In silico mutagenesis of a nanobody directed at Streptomyces acyl carrier protein

The target was the acyl carrier protein from Streptomyces, and the binder was a nanobody (VHH).

Target sequence: MSEITVTTGSQTLDKEELRLLVADILDLDPAEVTDEAHFVDDLDVDSLMALEIAVRLEREYEVKLAEPELASVTSLQSTHALLQDKLQEKA

Starting nanobody sequence, with residues counted sequentially along the chain: QVQLQESGGGLVQAGDSLRLSCAASGRTSRITTMGWFRQAPGKEREFVAGIKRILGTTHYADFVKGRFTISRDNVKNTVYLQMNSLKPEDTAVYYCAAEAFDLSRGGGGLYDYWGQGTQVTVSS

All structures and outcomes below were computed, the outcomes from a model's own scoring of the interface; nothing was measured in the laboratory.

The first variant combined three mutations: Thr32 to Ser in CDR1, Ile54 to Phe in CDR2 and Leu103 to Phe in CDR3. In the parent sequence, Thr32 packed against target Glu60, Ile54 against target Glu60 and Tyr61, and Leu103 against target Glu52 and Val55. If tested, the triple variant should come out ahead of the parent sequence, and it became the new parent. In the model, Ser32 hydrogen-bonded to Glu60, while Phe54 reached Glu17 and Leu21 as well as Glu60 and Tyr61. Phe103 kept the contacts of the leucine. Elsewhere, binder Leu55 gained packing on target Leu87 and binder Asn74 a hydrogen bond to target Asp14, while binder Ser29 lost its packing on target Leu20. The larger aromatic surface at position 54 may have helped, but the three mutations were not separated.

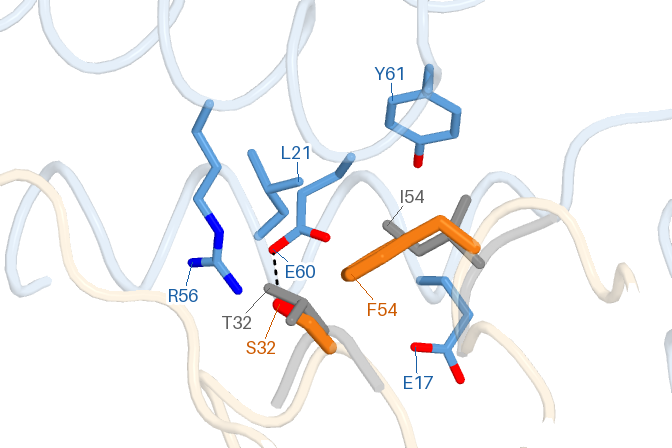
The Ile54 to Phe and Thr32 to Ser mutations, with the old side chains in gray, the new ones in orange and target residues Glu17, Leu21, Arg56, Glu60 and Tyr61 in blue. Only one of the repeated predictions is pictured each time, with dashes for its possible hydrogen bonds; the text follows the consensus of the predictions, so the two can differ.

The next variant carried Arg30 to Val in CDR1 with Leu55 to Asn and Thr57 to Ser in CDR2. Arg30 had formed a salt bridge with target Asp24, although it also lay near the like-charged target Arg56. Leu55 had packed on target Tyr61, Glu62 and Leu87, and Thr57 had only grazed target Thr7. This variant was predicted to associate less readily than the parent sequence, which was retained. Val30 made only slight contact with Asp24 and Arg56. Asn55 hydrogen-bonded to Glu62 and to the backbone of Tyr61 but no longer packed on Leu87, and Ser57 remained marginal. The salt bridge from binder Lys52 to target Glu62 and the hydrogen bond from Asn74 to Asp14 also disappeared. Loss of charge pairing and of apolar contact are both plausible causes, and the combination does not apportion them.

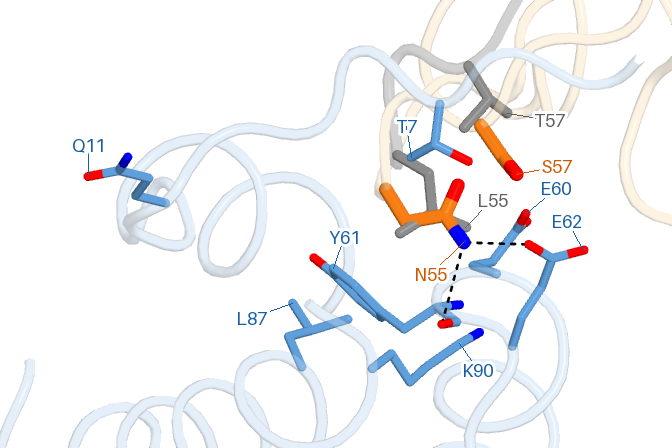
The Leu55 to Asn and Thr57 to Ser mutations beside target residues Thr7, Gln11, Tyr61, Glu62 and Leu87.

Three mutations were then made together: Ser32 to Arg in CDR1, and Phe54 to His and Leu55 to Asn in CDR2. Ser32 had hydrogen-bonded to target Glu60, Phe54 had packed on target Glu17, Leu21, Glu60 and Tyr61, and Leu55 had packed on target Tyr61, Glu62 and Leu87. Benchmarked against the parent sequence, the variant was predicted to rank far lower for binding, and the parent was kept. The model did not settle on a reliable bound arrangement, so no new contacts can be described. Two apolar side chains had been replaced by more polar ones, which may have weakened the packing, but the effect cannot be assigned to any one mutation.

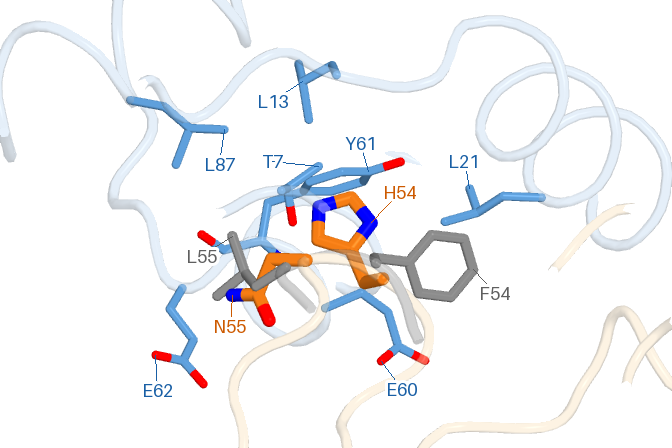
The Phe54 to His and Leu55 to Asn variant laid onto the earlier design's pose, with target residues Leu21, Glu60, Tyr61, Glu62 and Leu87.

A single mutation in CDR2 followed, Gly56 to Met. Gly56 had made only slight contact with target Thr7. Against the target, the variant was predicted to perform better than the parent sequence, and Met56 was carried forward. The contacts do not account for this: Met56 showed no lasting contact with the target in this model, and the hydrogen bond from Asn74 to Asp14 was lost.

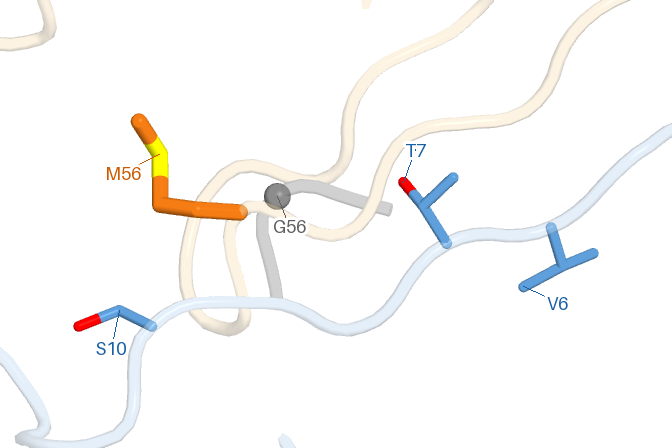
The Gly56 to Met mutation, with target residues Val6, Thr7 and Ser10.

In the next variant Arg53, also in CDR2, was mutated to Lys. Arg53 had formed a salt bridge with target Glu17 and lay close to the like-charged target Arg56. The mutation was predicted to be strongly affinity-reducing, and Arg53 was kept. Yet Lys53 still paired with and packed on Glu17, and binder Arg72 added a salt bridge to the same residue. The listed contacts therefore do not explain the drop; they show only that keeping a positive charge here was not enough.

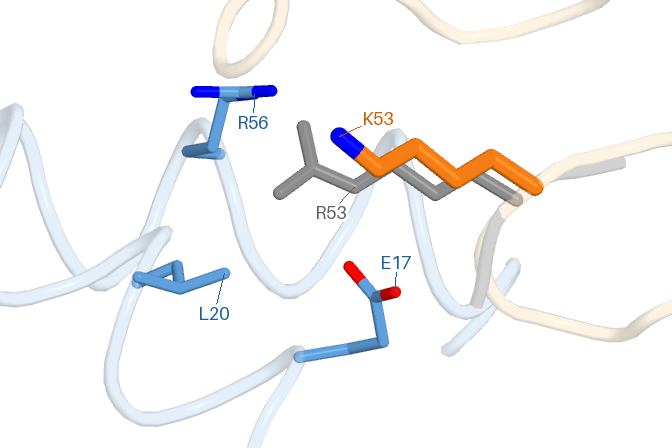
The Arg53 to Lys mutation, with target residues Glu17, Leu20 and Arg56.

Three CDR3 mutations were then combined: Glu99 to Tyr, Phe101 to Val and Gly107 to Glu. Glu99 had no lasting contact with the target, Phe101 had packed on target Arg56 and Arg59, and Gly107 had just reached Arg59. The binder bearing all three was predicted to stick to the target much worse than the parent sequence, which stood unchanged. No dependable pose was obtained. Valine is smaller than phenylalanine and lacks its aromatic ring, so reduced packing on the two arginines is one possible cause, though the other two mutations may have contributed.

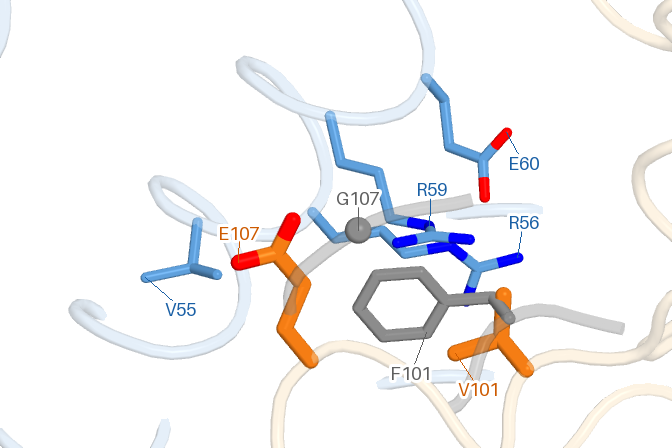
The Phe101 to Val and Gly107 to Glu mutations, with target residues Val55, Arg56, Arg59 and Glu60.

The following variant changed three neighbours in CDR2: Arg53 to Val, Phe54 to Leu and Leu55 to Ile. Arg53 had bridged to target Glu17, Phe54 had packed on target Glu17, Leu21, Glu60 and Tyr61, and Leu55 had packed on target Tyr61 and Glu62. If tested, this variant should come out far behind the parent sequence, which was retained. The pose shifted. Val53 made no lasting contact, Leu54 lost Leu21, and Ile55 kept both its partners. Binder Lys52 exchanged its salt bridge with Glu62 for one with Glu60, and binder Arg27 gained one with Asp24. The uncharged Val53 could not pair with Glu17, a likely contributor among three untested separately.

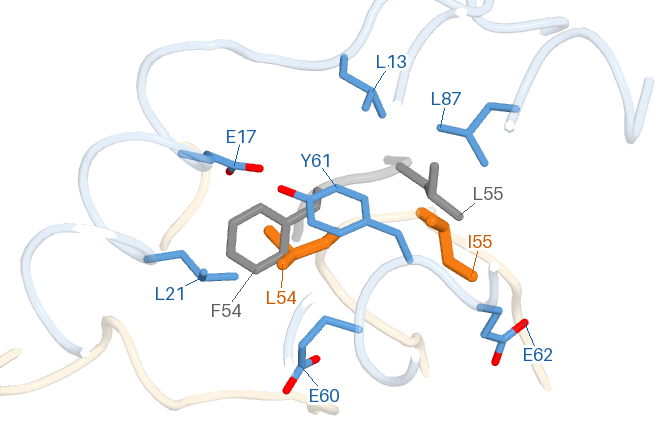
The Phe54 to Leu and Leu55 to Ile mutations, with target residues Glu17, Leu21, Glu60, Tyr61 and Glu62.

Gly108 in CDR3, which had no lasting contact with the target, was mutated to Asp. The variant was predicted to associate about as readily as the parent sequence, and the mutation was not carried forward. Asp108 only brushed target Arg59. Opposite charges might have been expected to help, but so slight a contact is consistent with little change.

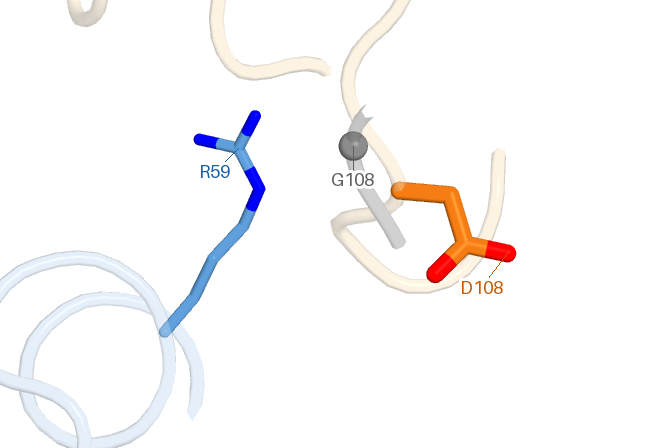
The Gly108 to Asp mutation near target residue Arg59, with the old binder laid onto the new pose.

Position 53 was then changed alone, from Arg to Leu, again removing the side chain that had bridged to target Glu17. Benchmarked against the parent sequence, the variant was predicted to rank far lower for binding, and Arg53 stayed. Leu53 made no lasting contact. Binder Arg72 gained a salt bridge with Glu17 and binder Arg27 one with Asp24, while packing of Lys52 on Glu62 and of Asn74 on Glu17 was lost. An uncharged leucine cannot replace the arginine's charge pairing, which probably accounts for part of the loss.

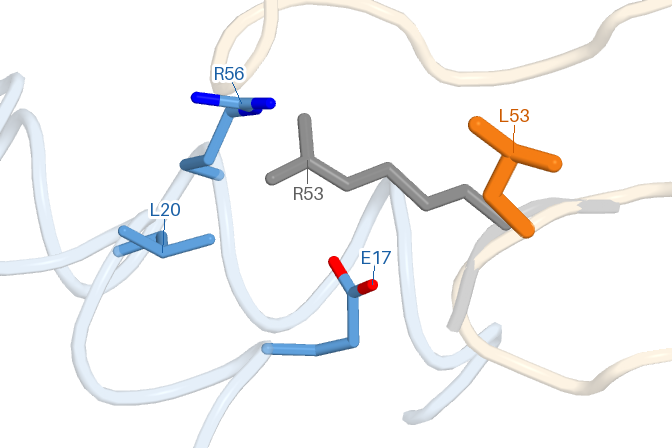
The Arg53 to Leu mutation, with target residues Glu17, Leu20 and Arg56.

Next came Leu55 to Gln, a single mutation in CDR2. Leu55 had packed on target Tyr61 and Glu62. Against the target, the variant was predicted to perform much worse than the parent sequence, so the leucine was kept. The bound arrangement could not be placed with confidence. The likely reason is that a polar amide replaced an apolar side chain at a packed position.

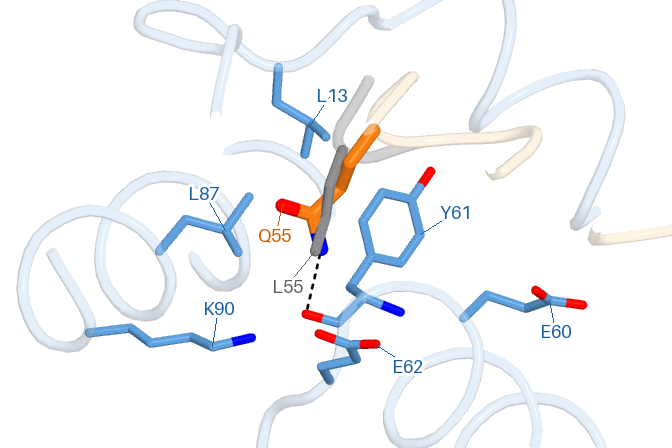
The Leu55 to Gln mutation, with target residues Leu13, Glu60, Tyr61, Glu62 and Leu87.

Another triple variant joined Ser29 to Asp in CDR1, Leu55 to Met in CDR2 and Phe101 to Val in CDR3. Ser29 had hydrogen-bonded to target Asp24 and, through its backbone, to target Arg56; Leu55 had packed on Tyr61 and Glu62, and Phe101 on Arg56 and Arg59. The combination was predicted to be strongly affinity-reducing, and the parent sequence was retained. No trustworthy pose emerged. Asp29 would have placed a negative charge near the negative Asp24, a possible source of repulsion, but the three effects cannot be separated.

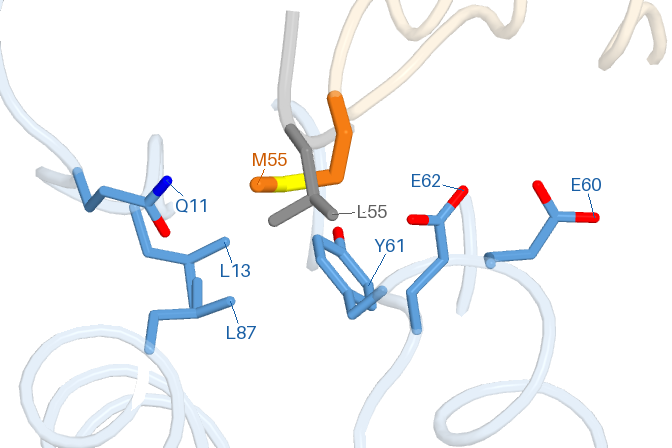
The Leu55 to Met mutation, with target residues Leu13, Glu60, Tyr61, Glu62 and Leu87.

His59 in CDR2, which had lightly touched target Ile4 and Thr5, was mutated to Trp. The binder bearing Trp59 was predicted to stick to the target worse than the parent sequence, and His59 was kept. Trp59 nevertheless packed on Ile4 and Val6, so the contacts do not explain the result. The bulk of tryptophan may have carried a cost that the contacts do not show.

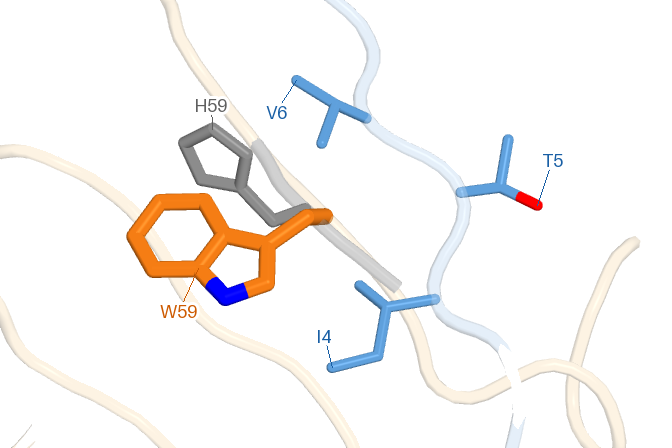
The His59 to Trp mutation, with target residues Ile4, Thr5 and Val6.

Arg30 in CDR1, the salt-bridge partner of target Asp24, was then mutated to Gly. If tested, the variant should come out behind the parent sequence, and the arginine was retained. Gly30 made only marginal contact with Asp24 and Arg56. With no side chain, glycine could not supply the lost charge pairing, the probable reason for the decline.

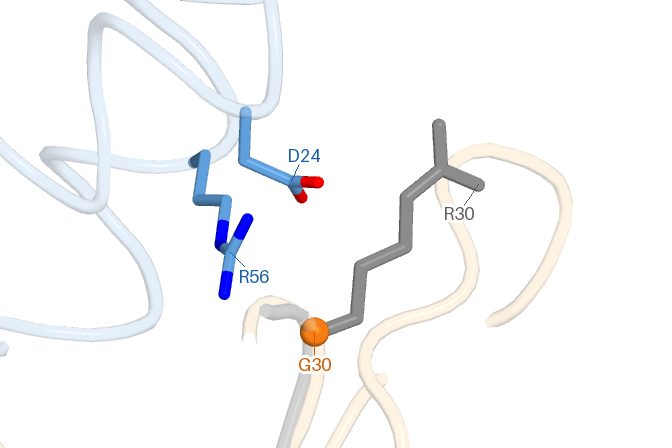
The Arg30 to Gly mutation, with target residues Asp24 and Arg56.

The next variant combined Ser32 to Phe in CDR1 with Lys52 to Asn and Leu55 to Thr in CDR2. Ser32 had barely met target Glu60, Lys52 had formed a salt bridge with target Glu62, and Leu55 had packed on Tyr61 and Glu62. The variant was predicted to associate far less readily than the parent sequence, which was unchanged. Phe32 packed on Arg59 and Glu60, Asn52 hydrogen-bonded to the backbone of Glu60, and Thr55 packed on Tyr61 and Leu87. Binder Arg30 also gained a salt bridge with target Glu52, and Phe101 packed on Val55 and Glu60. These gains evidently did not compensate; loss of the Lys52 charge may have mattered, but no mutation was isolated.

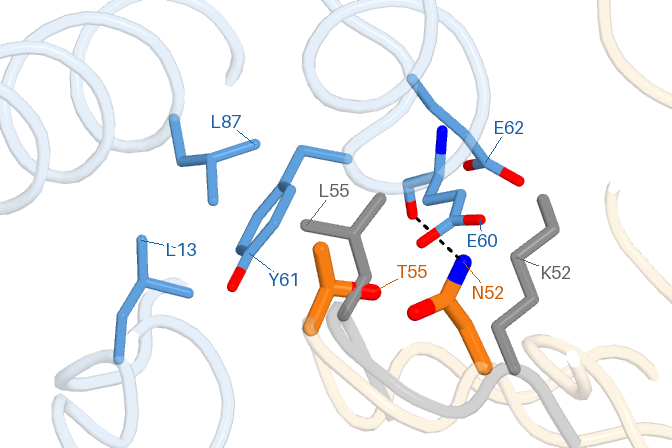
The Leu55 to Thr and Lys52 to Asn mutations, with target residues Glu60, Tyr61, Glu62 and Leu87.

Thr58 in CDR2, which had made light contact with target Thr5, Val6 and Thr7, was mutated to Gln. Benchmarked against the parent sequence, the variant was predicted to rank higher for binding, and Gln58 was carried forward. It formed a hydrogen bond to Thr7 in addition to a backbone-to-backbone hydrogen bond with the same residue. The longer, polar side chain probably made the added contact possible.

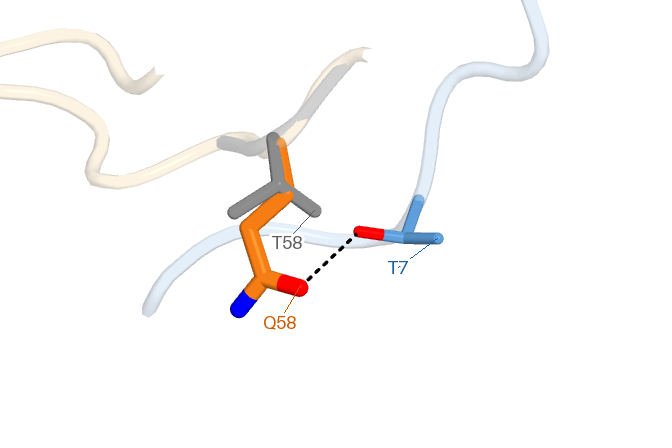
The Thr58 to Gln mutation, with target residue Thr7.

Leu55 was then mutated to Glu. In the updated parent sequence, Leu55 packed on target Tyr61 and Glu62 and shared a backbone-to-backbone hydrogen bond with target Ser10. Against the target, the variant was predicted to perform much worse than the parent sequence, and the leucine remained. No reliable pose was found. A negative charge placed beside the negative Glu62 was probably unfavorable.

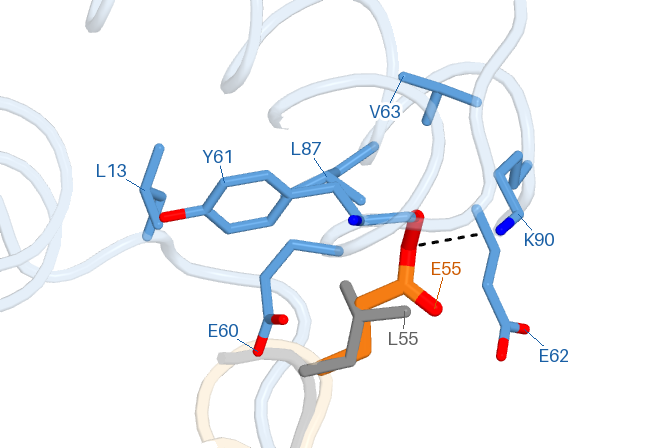
The Leu55 to Glu mutation, with target residues Glu60, Tyr61, Glu62, Val63 and Leu87.

In the following variant Arg30, still bridged to target Asp24 and close to target Arg56, was mutated to Trp. The mutation was predicted to be affinity-reducing, and Arg30 was kept. Trp30 hydrogen-bonded to Asp24 and packed on both Asp24 and Arg56, and the backbone of binder Phe103 gained a hydrogen bond to target Arg59. These contacts apparently did not make up for the missing positive charge.

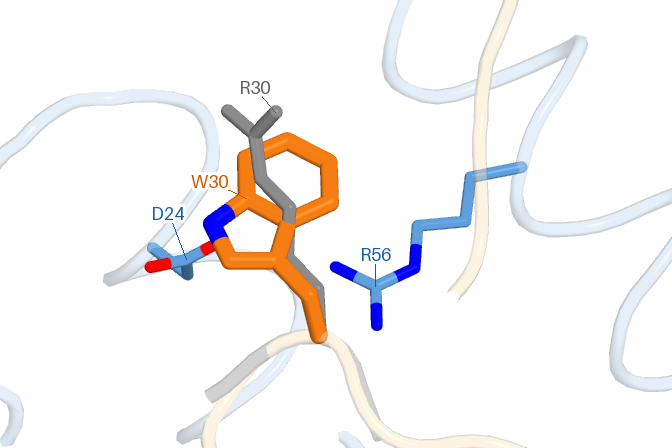
The Arg30 to Trp mutation, with target residues Asp24 and Arg56.

Finally, Phe101 in CDR3, which packed on target Arg56 and Arg59, was mutated to Arg. The binder bearing Arg101 was predicted to stick to the target far worse than the parent sequence, and the phenylalanine was retained. The model gave no dependable pose. Placing a third positive charge beside two target arginines probably caused repulsion.

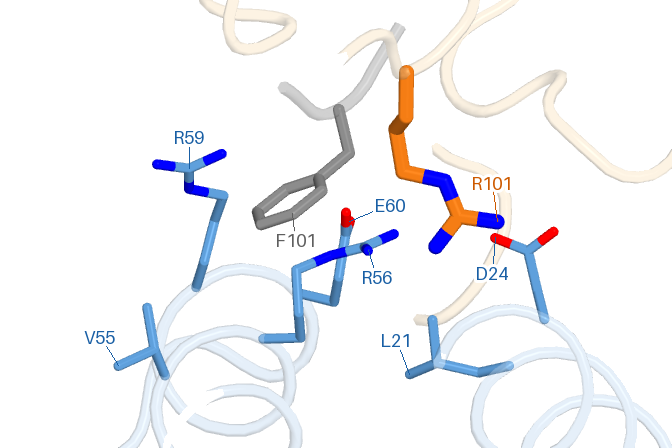
The Phe101 to Arg mutation, with target residues Leu21, Val55, Arg56, Arg59 and Glu60.

The best design overall was therefore the Gln58 variant, which combined Ser32, Phe54, Met56, Gln58 and Phe103. It was predicted to bind far better than the starting nanobody, with a confidently modelled interface.

Final nanobody sequence: QVQLQESGGGLVQAGDSLRLSCAASGRTSRISTMGWFRQAPGKEREFVAGIKRFLMTQHYADFVKGRFTISRDNVKNTVYLQMNSLKPEDTAVYYCAAEAFDFSRGGGGLYDYWGQGTQVTVSS

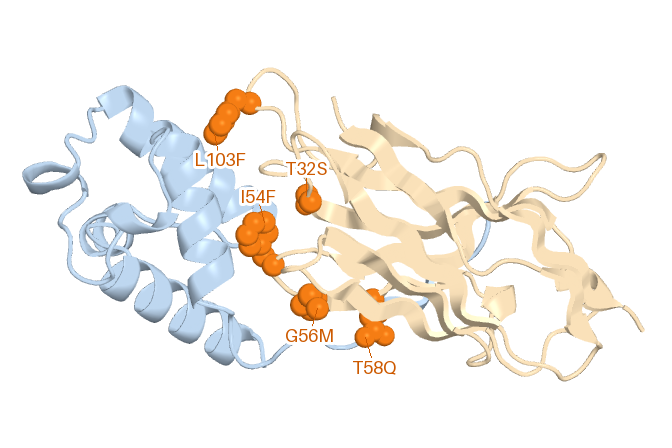
The whole final complex, with the target in pale blue, the binder in pale orange and the side chains that differ from the starting nanobody shown as orange spheres.

Taken together, the predictions favored a binder that matched charge at the edges of this site and packed apolar or aromatic side chains between them. Position 53 called for arginine facing target Glu17: leucine and even lysine were each predicted to be far worse alone, so charge was not the only requirement. Position 30 also favored arginine, opposite Asp24, since glycine and tryptophan each lowered the prediction. Lys52 paired with Glu62 in the final model, but its replacement was tried only in combination.

Position 55 favored leucine against Tyr61 and Glu62. Glutamine and glutamate each failed there alone, and the other substitutions, including isoleucine and methionine, failed only in company, so their individual effects remain open. Phenylalanine at position 101 suited target Arg56 and Arg59, where an added positive charge should be avoided; valine was tested only alongside other mutations. Phenylalanine at positions 54 and 103 was supported as part of the first combination, not individually.

Along the target strand, glutamine at position 58 was favored for its hydrogen bonding to Thr7, whereas tryptophan at position 59 was not, despite its packing. Methionine at position 56 was also favored; it packed on Ser10 in the final model, though not when first introduced, so its benefit remains poorly explained. More generally, added contacts did not guarantee a better prediction, and substitutions that put like charges together are best avoided.